# Nanobody substitutions against an archaeal helix-turn-helix protein

The target is a helix-turn-helix type 11 domain-containing protein from unclassified Candidatus Bathyarchaeota.

Target sequence: MSTAKLKKDVLKHLQAKPLSLAELAVVMGLKEKRVFRLLRSLFEGSEIAPLRGPDGARKYRTTTEEEKEAAKKAKEGDEEIDDDEDDEEDE

Starting nanobody, numbered sequentially along the chain: QVQLQESGGGLVQPGGSLRLSCAASGFTISTAAMGWFRQAPGKEREFVAASSWSRGSTNYADSVKGRFTISTDNAKNTVYLQMNSLNSGDTAVYYCAADDLNGRLYPDEDYYSYWGQGTQVTVSS

Structure prediction before any mutation:
Amino acid sequence: MSTAKLKKDVLKHLQAKPLSLAELAVVMGLKEKRVFRLLRSLFEGSEIAPLRGPDGARKYRTTTEEEKEAAKKAKEGDEEIDDDEDDEEDE
Amino acid sequence: QVQLQESGGGLVQPGGSLRLSCAASGFTISTAAMGWFRQAPGKEREFVAASSWSRGSTNYADSVKGRFTISTDNAKNTVYLQMNSLNSGDTAVYYCAADDLNGRLYPDEDYYSYWGQGTQVTVSS
């Protein structure tokens, strides 16, 4: 099974509802370490985001197109500084 | 761009104390699992301590429990390792590590995505 196919499968599961690392490992029949690496790759690509809880195990959701675009702009803003902007740069 | 920078290593006599610091940038430590690992020459890197964003959650290797204390200063985005009662078995390069994705206090280094370059601690008699 290719990493690309597994990443798409992760996203399909998360589109249905938020799931934790352990839950994803069970439904996909994969070891937690492999699922962790899939989630890390998706997170670095801004395809998923963790849901914050007070003390619970983290669950993950898919990101919106707005969130993906904001992450893109934040990365580009760090590399380019334009003198005609008056607002603080996005952090 | 995530960066971790250790400092505070050095030469210390047995029974002495040392405090390591790890300054983080590119993420907020209060939302991450922060850990310390160490590697002695010729040995595999081993878990020392971890703390998570939920205050009061800590995990220590048995060999350092009671002697080492992990703590944080969220205002400075810095994690610390207070090392007391040092002995020659503590001689190693100490690495700061972080996971901003899952946040569990795994002793397994494979769950930590960000790493510093390390700081040398030498305990010499």
């Amino acid at each position: 099974m290719s990493t690309a196919k597994l990443k798409k499968d992760v996203l399909k599961h998360l589109q249905a509802k938020p799931l934790s690392l352990a839950e994803l490992a069970v439904v996909m029949g994969l070891k937690e370490k492999r699922v962790f690496r899939l989630l890390r790759s998706l997170f670095e690509g801004s395809e998923i985001a963790p849901l914050r809880g007070p003390d619970g195990a983290r669950k993950y959701r898919t990101t919106t197109e707005e969130e993906k675009e904001a992450a893109k702009k934040a990365k580009e803003g760090d590399e380019e500084i334009d003198d005609d902007e008056d607002d603080e740069e996005d952090e | 761009q995530v960066q971790l920078q250790e400092s505070g290593g050095g030469l210390v006599q047995p029974g002495g104390s040392l405090r390591l610091s790890c300054a983080a940038s590119g993420f907020t430590i209060s939302t991450a699992a922060m850990g310390w690992f160490r590697q002695a020459p010729g040995k595999e890197r081993e878990f020392v301590a971890a703390s998570s964003w939920s205050r009061g959650s800590t995990n220590y290797a048995d060999s350092v429990k009671g002697r080492f204390t992990i703590s944080t200063d969220n205002a400075k985005n810095t994690v610390y390792l207070q090392m007391n009662s040092l002995n020659s078995g503590d001689t190693a390069v100490y690495y700061c590590a972080a996971d901003d994705l899952n946040g569990r206090l795994y002793p397994d280094e494979d769950y930590y995505s960000y790493w510093g370059q390390g700081t040398q601690v030498t305990v010499s008699s």

All structures and binding effects described here are computed predictions, and none comes from a laboratory measurement.

## The middle of CDR3

Problem: What does L101F do in CDR3 of the starting binder?

Solution: The variant underperforms in silico. Leu101 nestles among target Phe36, Leu39, Arg40, Phe43 and Tyr60, and its backbone hydrogen-bonds to Arg58 and Tyr60. Phenylalanine keeps those neighbors but loses the Tyr60 bond, while binder Asp99, Asp100 and Tyr114 lose their polar links to Arg40. The larger ring probably displaces the loop.

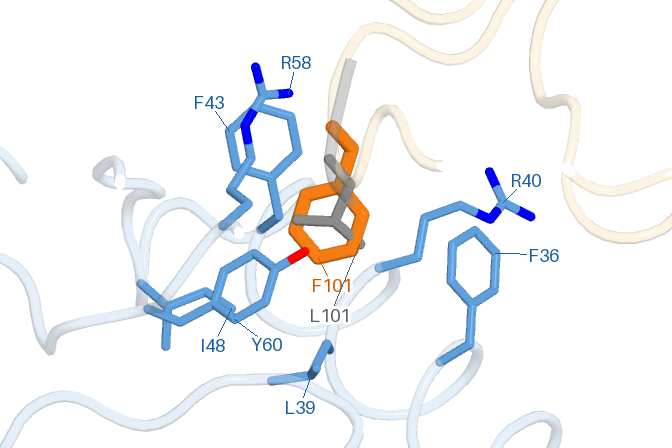
L101F among target Phe36, Leu39, Arg40, Phe43 and Tyr60, with the old side chain gray, the new one orange and target residues blue. Throughout, dashed lines are the polar contacts of just the one model drawn; the text goes by what most predictions agree on, which may be fewer bonds.

Problem: How do D99E and Y111D fare together in CDR3?

Solution: Predicted affinity falls sharply. Asp99 originally touches target Phe36 and forms a salt bridge with Arg40, while Tyr111 lies against Lys33 and Phe36. The variant cannot be placed reliably. Losing the aromatic ring or lengthening the acid could be responsible.

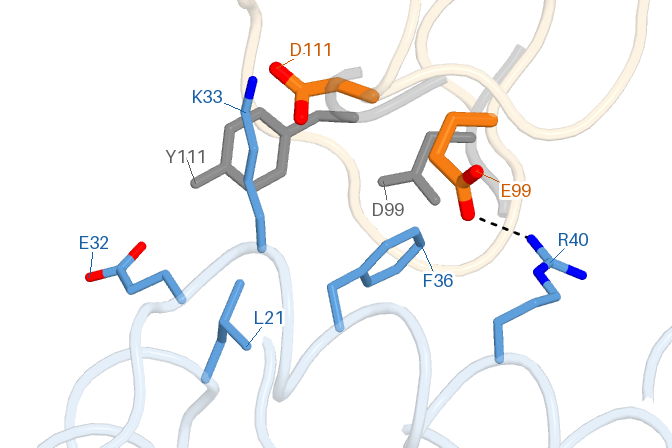
D99E and Y111D with target Lys33, Phe36 and Arg40.

Problem: What if the same positions take the neutral pair D99T and Y111Q?

Solution: This variant ranks far worse than the starting design, and its binding geometry is also uncertain. Threonine cannot form a salt bridge with target Arg40, and glutamine offers Phe36 no ring, though the two effects cannot be separated.

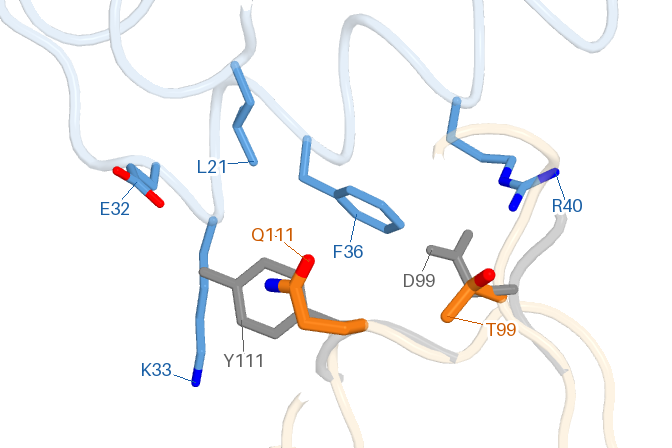
D99T and Y111Q overlaid on the earlier pose, with target Lys33, Phe36 and Arg40.

Problem: What comes of combining N102W and S113Y in CDR3?

Solution: The pair is expected to hurt badly. Asn102 touches target Phe36 and hydrogen-bonds to Tyr60, and Ser113 hydrogen-bonds to Arg40. No dependable complex emerges with large aromatics in their place, perhaps because one or both crowd the interface.

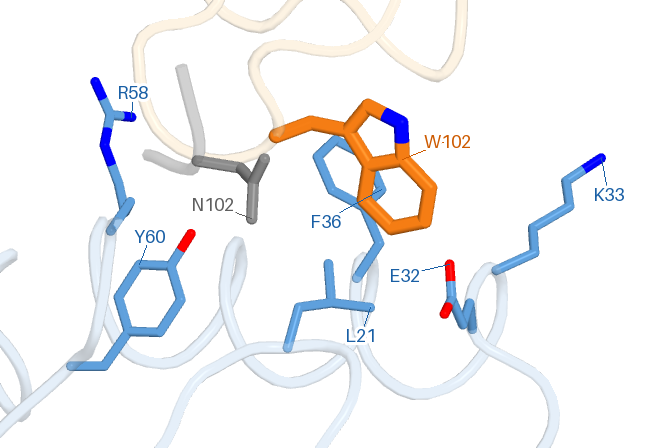
N102W with target Leu21, Phe36, Arg58 and Tyr60.

## Position 113 and other CDR3 sites

Problem: What happens with S113L alone?

Solution: It outperforms the starting design in silico and becomes the incumbent, the design to beat. Where serine meets only target Arg40, leucine rests against Phe36, Arg40 and Phe43 and bonds to Arg40 through its backbone. Binder Asp99 and Asp100 give up their Arg40 salt bridges and Asp99 eases off Phe36, while Thr31 and Asp100 gain polar links to target Arg52. Covering the phenylalanines with a nonpolar side chain plausibly outweighs the losses.

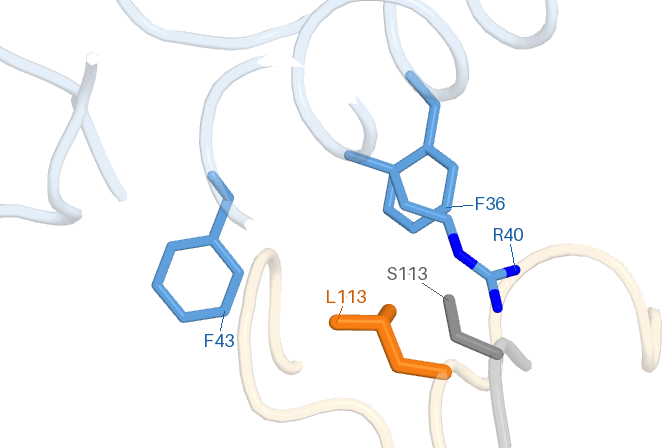
S113L with target Phe36, Arg40 and Phe43.

Problem: With Leu113 in place, how does the longer amide of N102Q fare?

Solution: Predicted affinity falls. Glutamine preserves asparagine's contacts with target Phe36 and Tyr60 and also reaches Leu21. However, binder Thr31 leaves target Arg52, and the Asp100 backbone switches from Arg52 to Arg58. The extra length may shift the binder enough to cancel any local benefit.

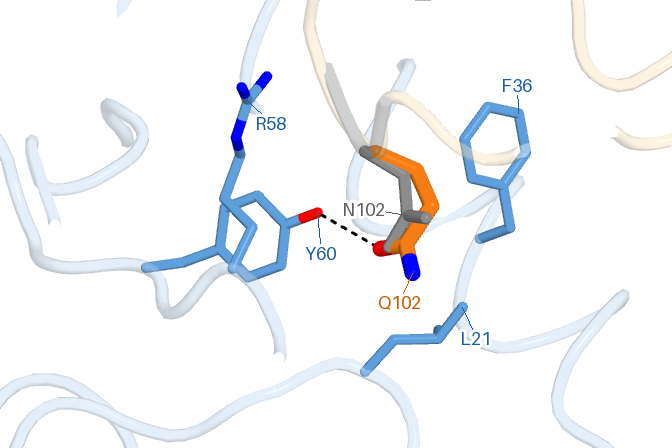
N102Q with target Leu21, Phe36, Arg58 and Tyr60.

Problem: What is the effect of shortening the side chain with L113V?

Solution: The variant ranks worse than the incumbent. Valine still touches target Arg40 but loses the backbone bond to it, along with both Phe36 and Phe43. Binder Thr31 also loses its bond to Arg52. Valine appears too short to span the aromatic patch.

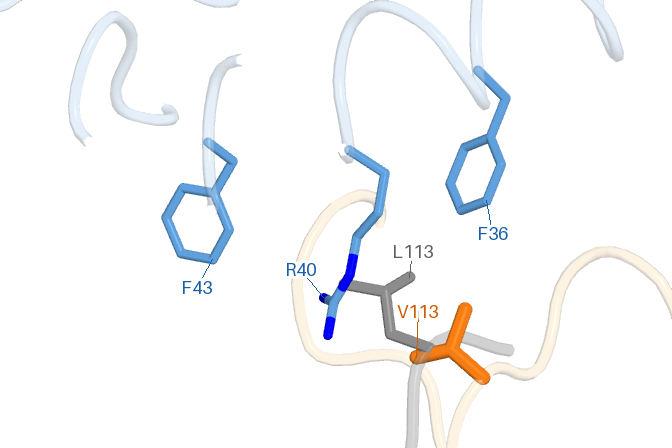
L113V with target Phe36, Arg40 and Phe43.

Problem: What follows when Y112F removes a hydroxyl group from CDR3?

Solution: The substitution is predicted to be very harmful. Either ring only grazes target Arg40, so direct contacts do not explain this. Binder Thr31 and Asp100 let go of target Arg52, and Asp100 bonds to Arg58 instead. The hydroxyl may help hold the loop's shape.

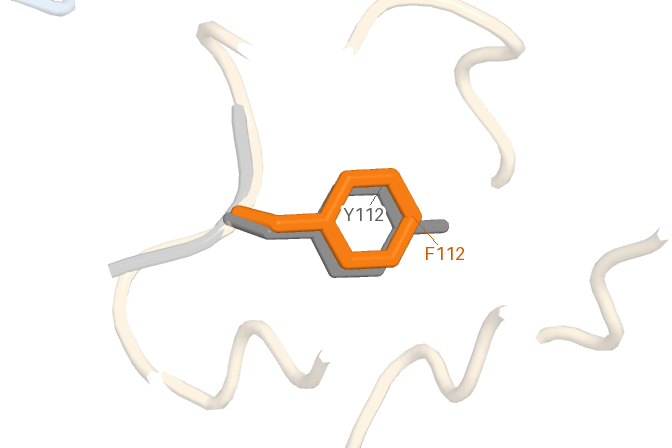
Y112F, with no target residue close enough to draw.

Problem: How does D110P, also in CDR3, compare with the incumbent?

Solution: It underperforms by a wide margin in silico. Asp110 lies against target Lys33 and pairs with its positive charge, whereas the proline variant has no trustworthy placement. Proline removes the charge and restricts the backbone, and either could matter.

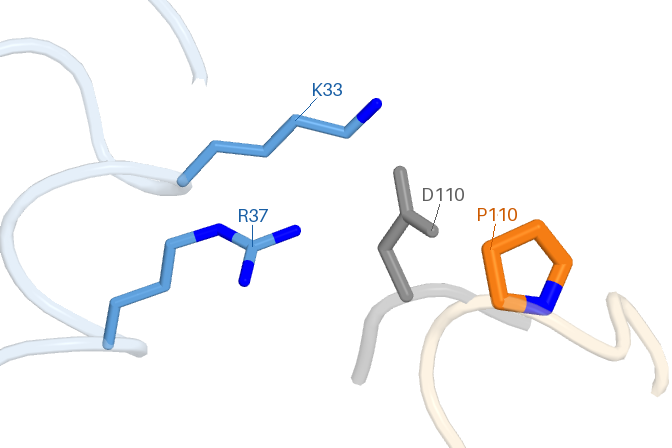
D110P with target Lys33 and Arg37.

Problem: What does an acid do at position 112, in Y112D?

Solution: Predicted affinity falls steeply, and the model cannot settle on a complex. Tyr112 has only glancing contact with target Arg40. Since phenylalanine also does poorly here, the whole tyrosine side chain may support the binder's own structure.

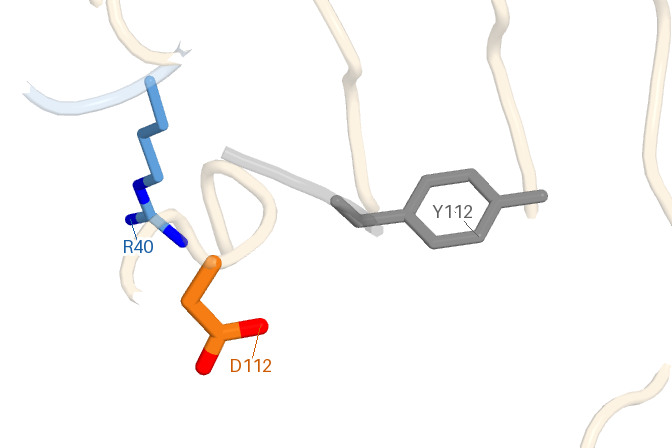
Y112D overlaid on the earlier pose, with target Arg40.

## CDR2 and CDR3

Problem: What results from pairing S54E in CDR2 with D100N in CDR3?

Solution: Predicted affinity rises, and this variant, which retains Leu113, becomes the incumbent. Ser54 has no consistent partner, but Glu54 forms a salt bridge with target Arg58. Asn100 trades aspartate's Arg52 links for contact with Phe43 and a backbone bond to Arg58. Binder Thr31 loses its Arg52 bond, and Trp53 comes off Arg58. An acid near the arginine and a neutral residue beside the phenylalanine both make chemical sense, but neither is tested alone.

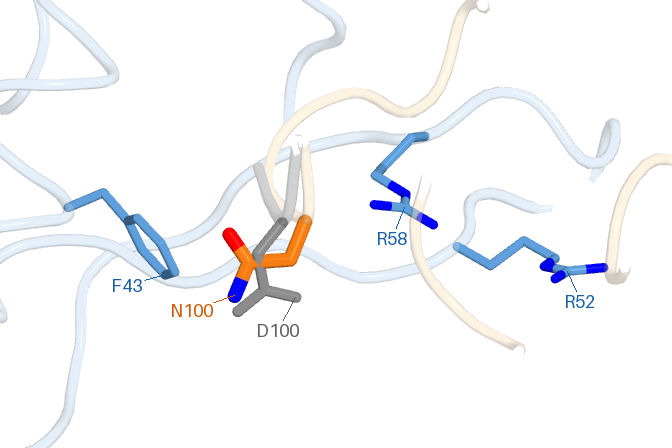
D100N with target Phe43, Arg52 and Arg58.

Problem: In this incumbent, what does the aromatic substitution L113F do?

Solution: It ranks far worse. Phenylalanine lies against target Arg40 and Glu44, abandoning leucine's contacts with Phe36 and Phe43 and the backbone bond to Arg40. Binder Glu54 loses its Arg58 salt bridge, and Asp110 sits less closely against Lys33. Shape seems to matter here as well as hydrophobicity.

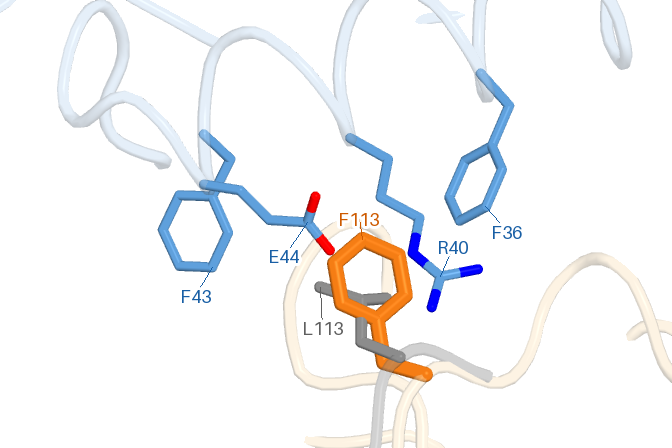
L113F with target Phe36, Arg40, Phe43 and Glu44.

Problem: How does E54Y fare alongside Y114G at the end of CDR3?

Solution: Together they are expected to hurt considerably. Tyr54 exchanges the salt bridge with target Arg58 for contact with target Asp55 and Gly56, including a hydrogen bond to the Asp55 backbone. Gly114 loses tyrosine's light touch on Phe43, and binder Asn100 loses its Arg58 bond. A weaker hold on Arg58 may contribute, as may glycine's flexibility.

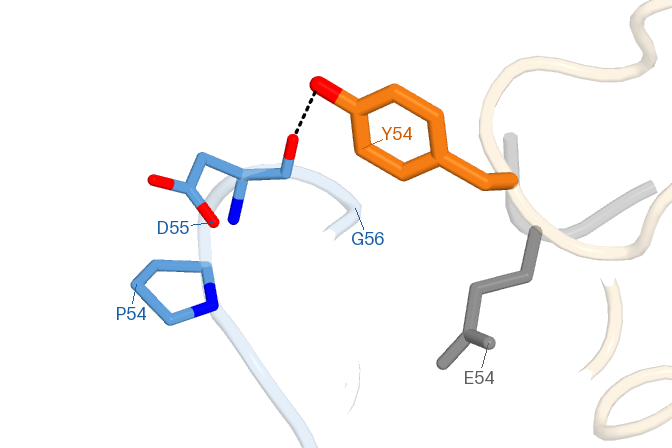
E54Y with target Pro54, Asp55 and Gly56, the old binder overlaid on the new pose.

Problem: What happens when D99M is made by itself in CDR3?

Solution: The variant underperforms severely in silico and yields no reliable pose. Asp99 only brushes target Phe36 in the incumbent, so its contacts offer little explanation. It may help organize the loop, which would also fit the poor showing of the paired variants carrying glutamate or threonine here.

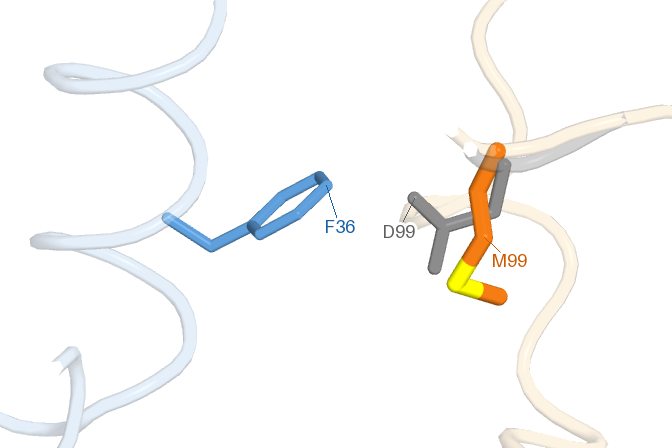
D99M overlaid on the earlier pose, with target Phe36.

Problem: What is the outcome of E54S combined with L113D?

Solution: Predicted affinity drops a long way. Ser54 merely skims target Gly56, with no salt bridge to Arg58. Asp113 gains a salt bridge with Arg40, but it leaves Phe36 and Phe43 and brings its negative charge close to target Glu44. The new ion pair apparently cannot make up for the combined costs.

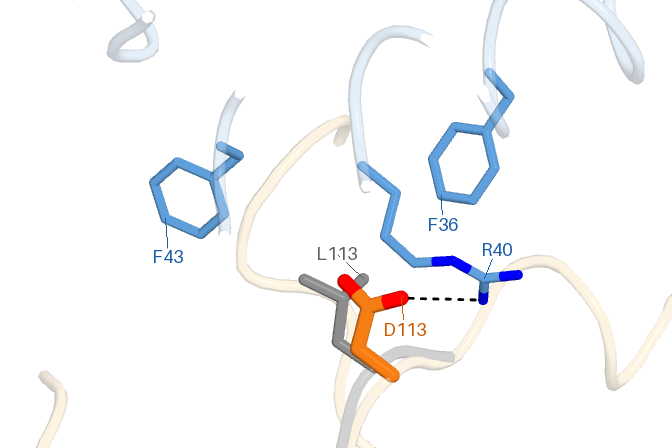
L113D with target Phe36, Arg40 and Phe43.

## Across the binding loops

Problem: How do lysines fare in CDR1 and CDR3, with T31K and N102K?

Solution: The pair is predicted to be strongly harmful. In the incumbent, the Thr31 backbone bonds to target Arg58, and Asn102 meets Phe36 and Tyr60. The variant's placement is uncertain. Either lysine might be repelled by this arginine- and lysine-rich surface, or simply be too long.

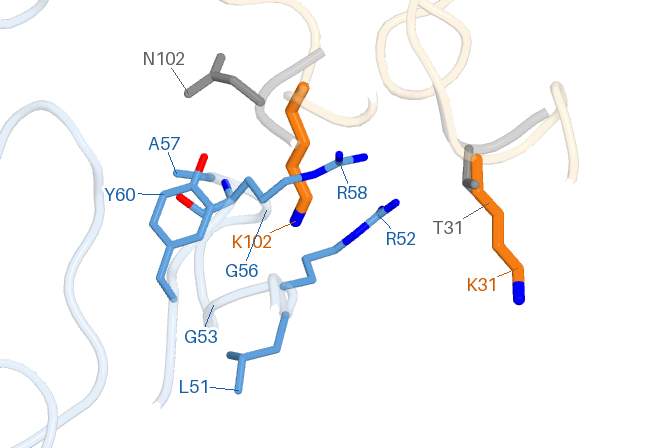
T31K and N102K overlaid on the earlier pose, with target Arg52, Arg58 and Tyr60.

Problem: What does N100F do in CDR3?

Solution: It ranks much worse than the incumbent. Asn100 touches target Phe43 while its backbone bonds to Arg58. A ring could in principle stack with Phe43, but no convincing complex forms, suggesting that the site favors a smaller, polar side chain.

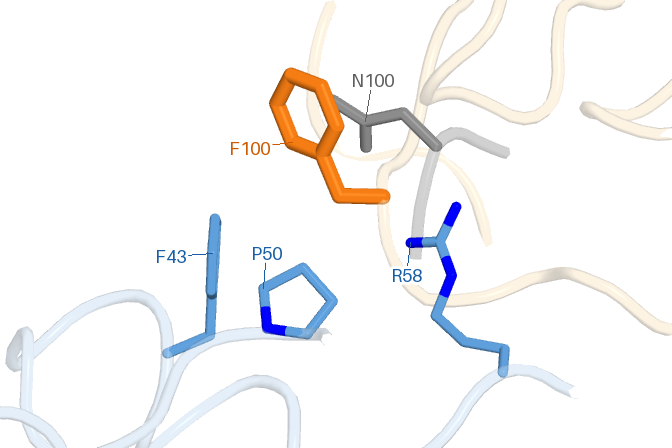
N100F with target Phe43, Pro50 and Arg58.

Problem: What comes of placing tryptophans in CDR3 with Y111W and L113W?

Solution: Predicted affinity falls heavily. Trp111 keeps target Lys33 and Phe36 and adds Leu21 and Glu32, but Trp113 touches only Arg40. Binder Asp99 regains Phe36 and Arg40, Asn100 moves from Phe43 to Arg40, and Asn102 loses its Tyr60 bond. The added bulk seems to rearrange the interface unfavorably, though neither tryptophan can be blamed alone.

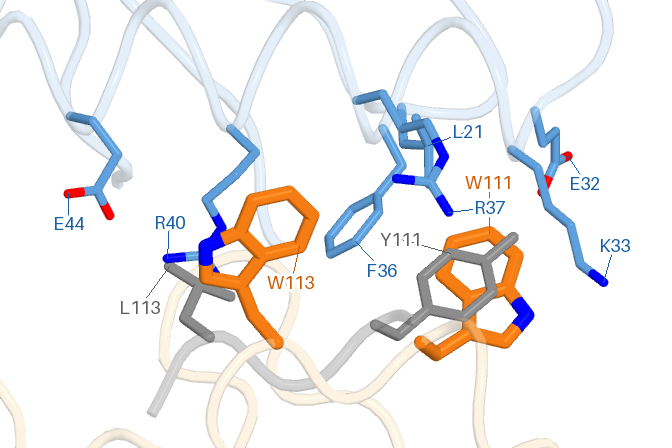
Y111W and L113W with target Leu21, Glu32, Lys33, Phe36 and Arg40.

Problem: How does the charge-preserving R55K fare in the binder's CDR2?

Solution: It is expected to hurt, so the incumbent stays. Binder Arg55 lightly touches target Arg58, while lysine makes no lasting contact. Binder Leu101 also loses its backbone bond to Arg58, which points to an indirect effect on how the loops sit.

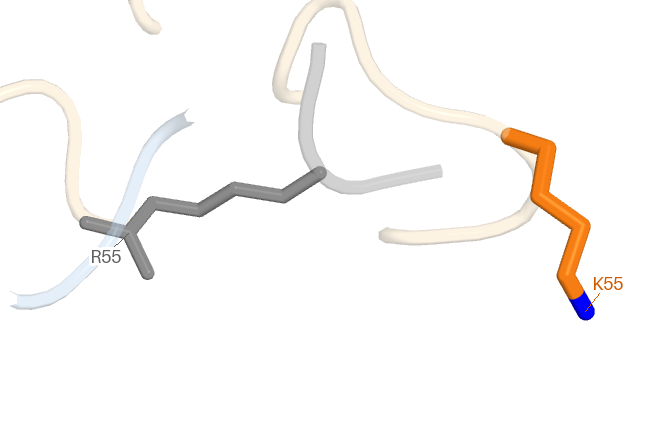
R55K with the old binder overlaid on the new pose and no target residue close enough to draw.

## The resulting interface

The best design overall carries S54E, D100N and S113L. It ranks far better than the start in silico, and its interface is predicted with confidence.

Final sequence: QVQLQESGGGLVQPGGSLRLSCAASGFTISTAAMGWFRQAPGKEREFVAASSWERGSTNYADSVKGRFTISTDNAKNTVYLQMNSLNSGDTAVYYCAADNLNGRLYPDEDYYLYWGQGTQVTVSS

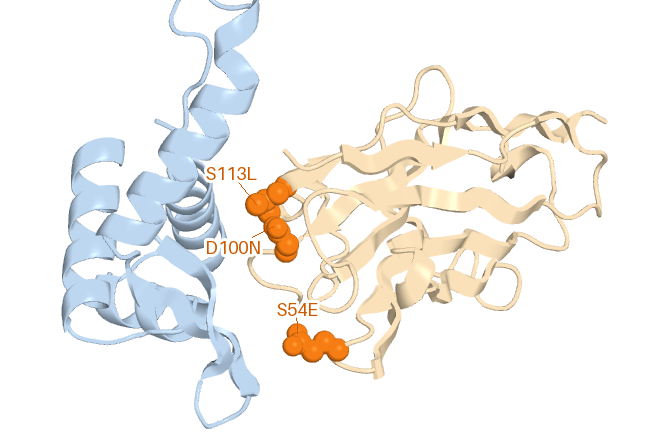
The whole final complex, with the target pale blue, the binder pale orange and the side chains that differ from the start as orange spheres.

The predictions favor medium-sized aliphatic side chains over the patch formed by target Phe36, Leu39, Arg40, Phe43 and Tyr60. Binder Leu101 fills its center, and Leu113 spans Phe36 and Phe43. Phenylalanine ranks worse at both positions, and valine falls short at 113. Beside them, the models prefer the compact amides of Asn100, against Phe43, and Asn102, bonded to Tyr60, with Tyr111 covering Lys33 and Phe36.

Around this patch, the favored design meets positive charges with acids: binder Glu54 pairs with target Arg58, and Asp108 and Asp110 pair with Lys33. Backbone hydrogen bonds from binder Thr31, Asn100 and Leu101 also hold Arg58. Salt bridges to Arg40 or Arg52 appear dispensable, since the best design has neither.

The predictions argue for keeping binder Arg55, Asp99 and Tyr112, although they make little contact with the target. They disfavor extra bulk in the contacting part of CDR3, proline at 110 and, on the evidence of paired substitutions only, an acid at 113 or lysines at 31 and 102.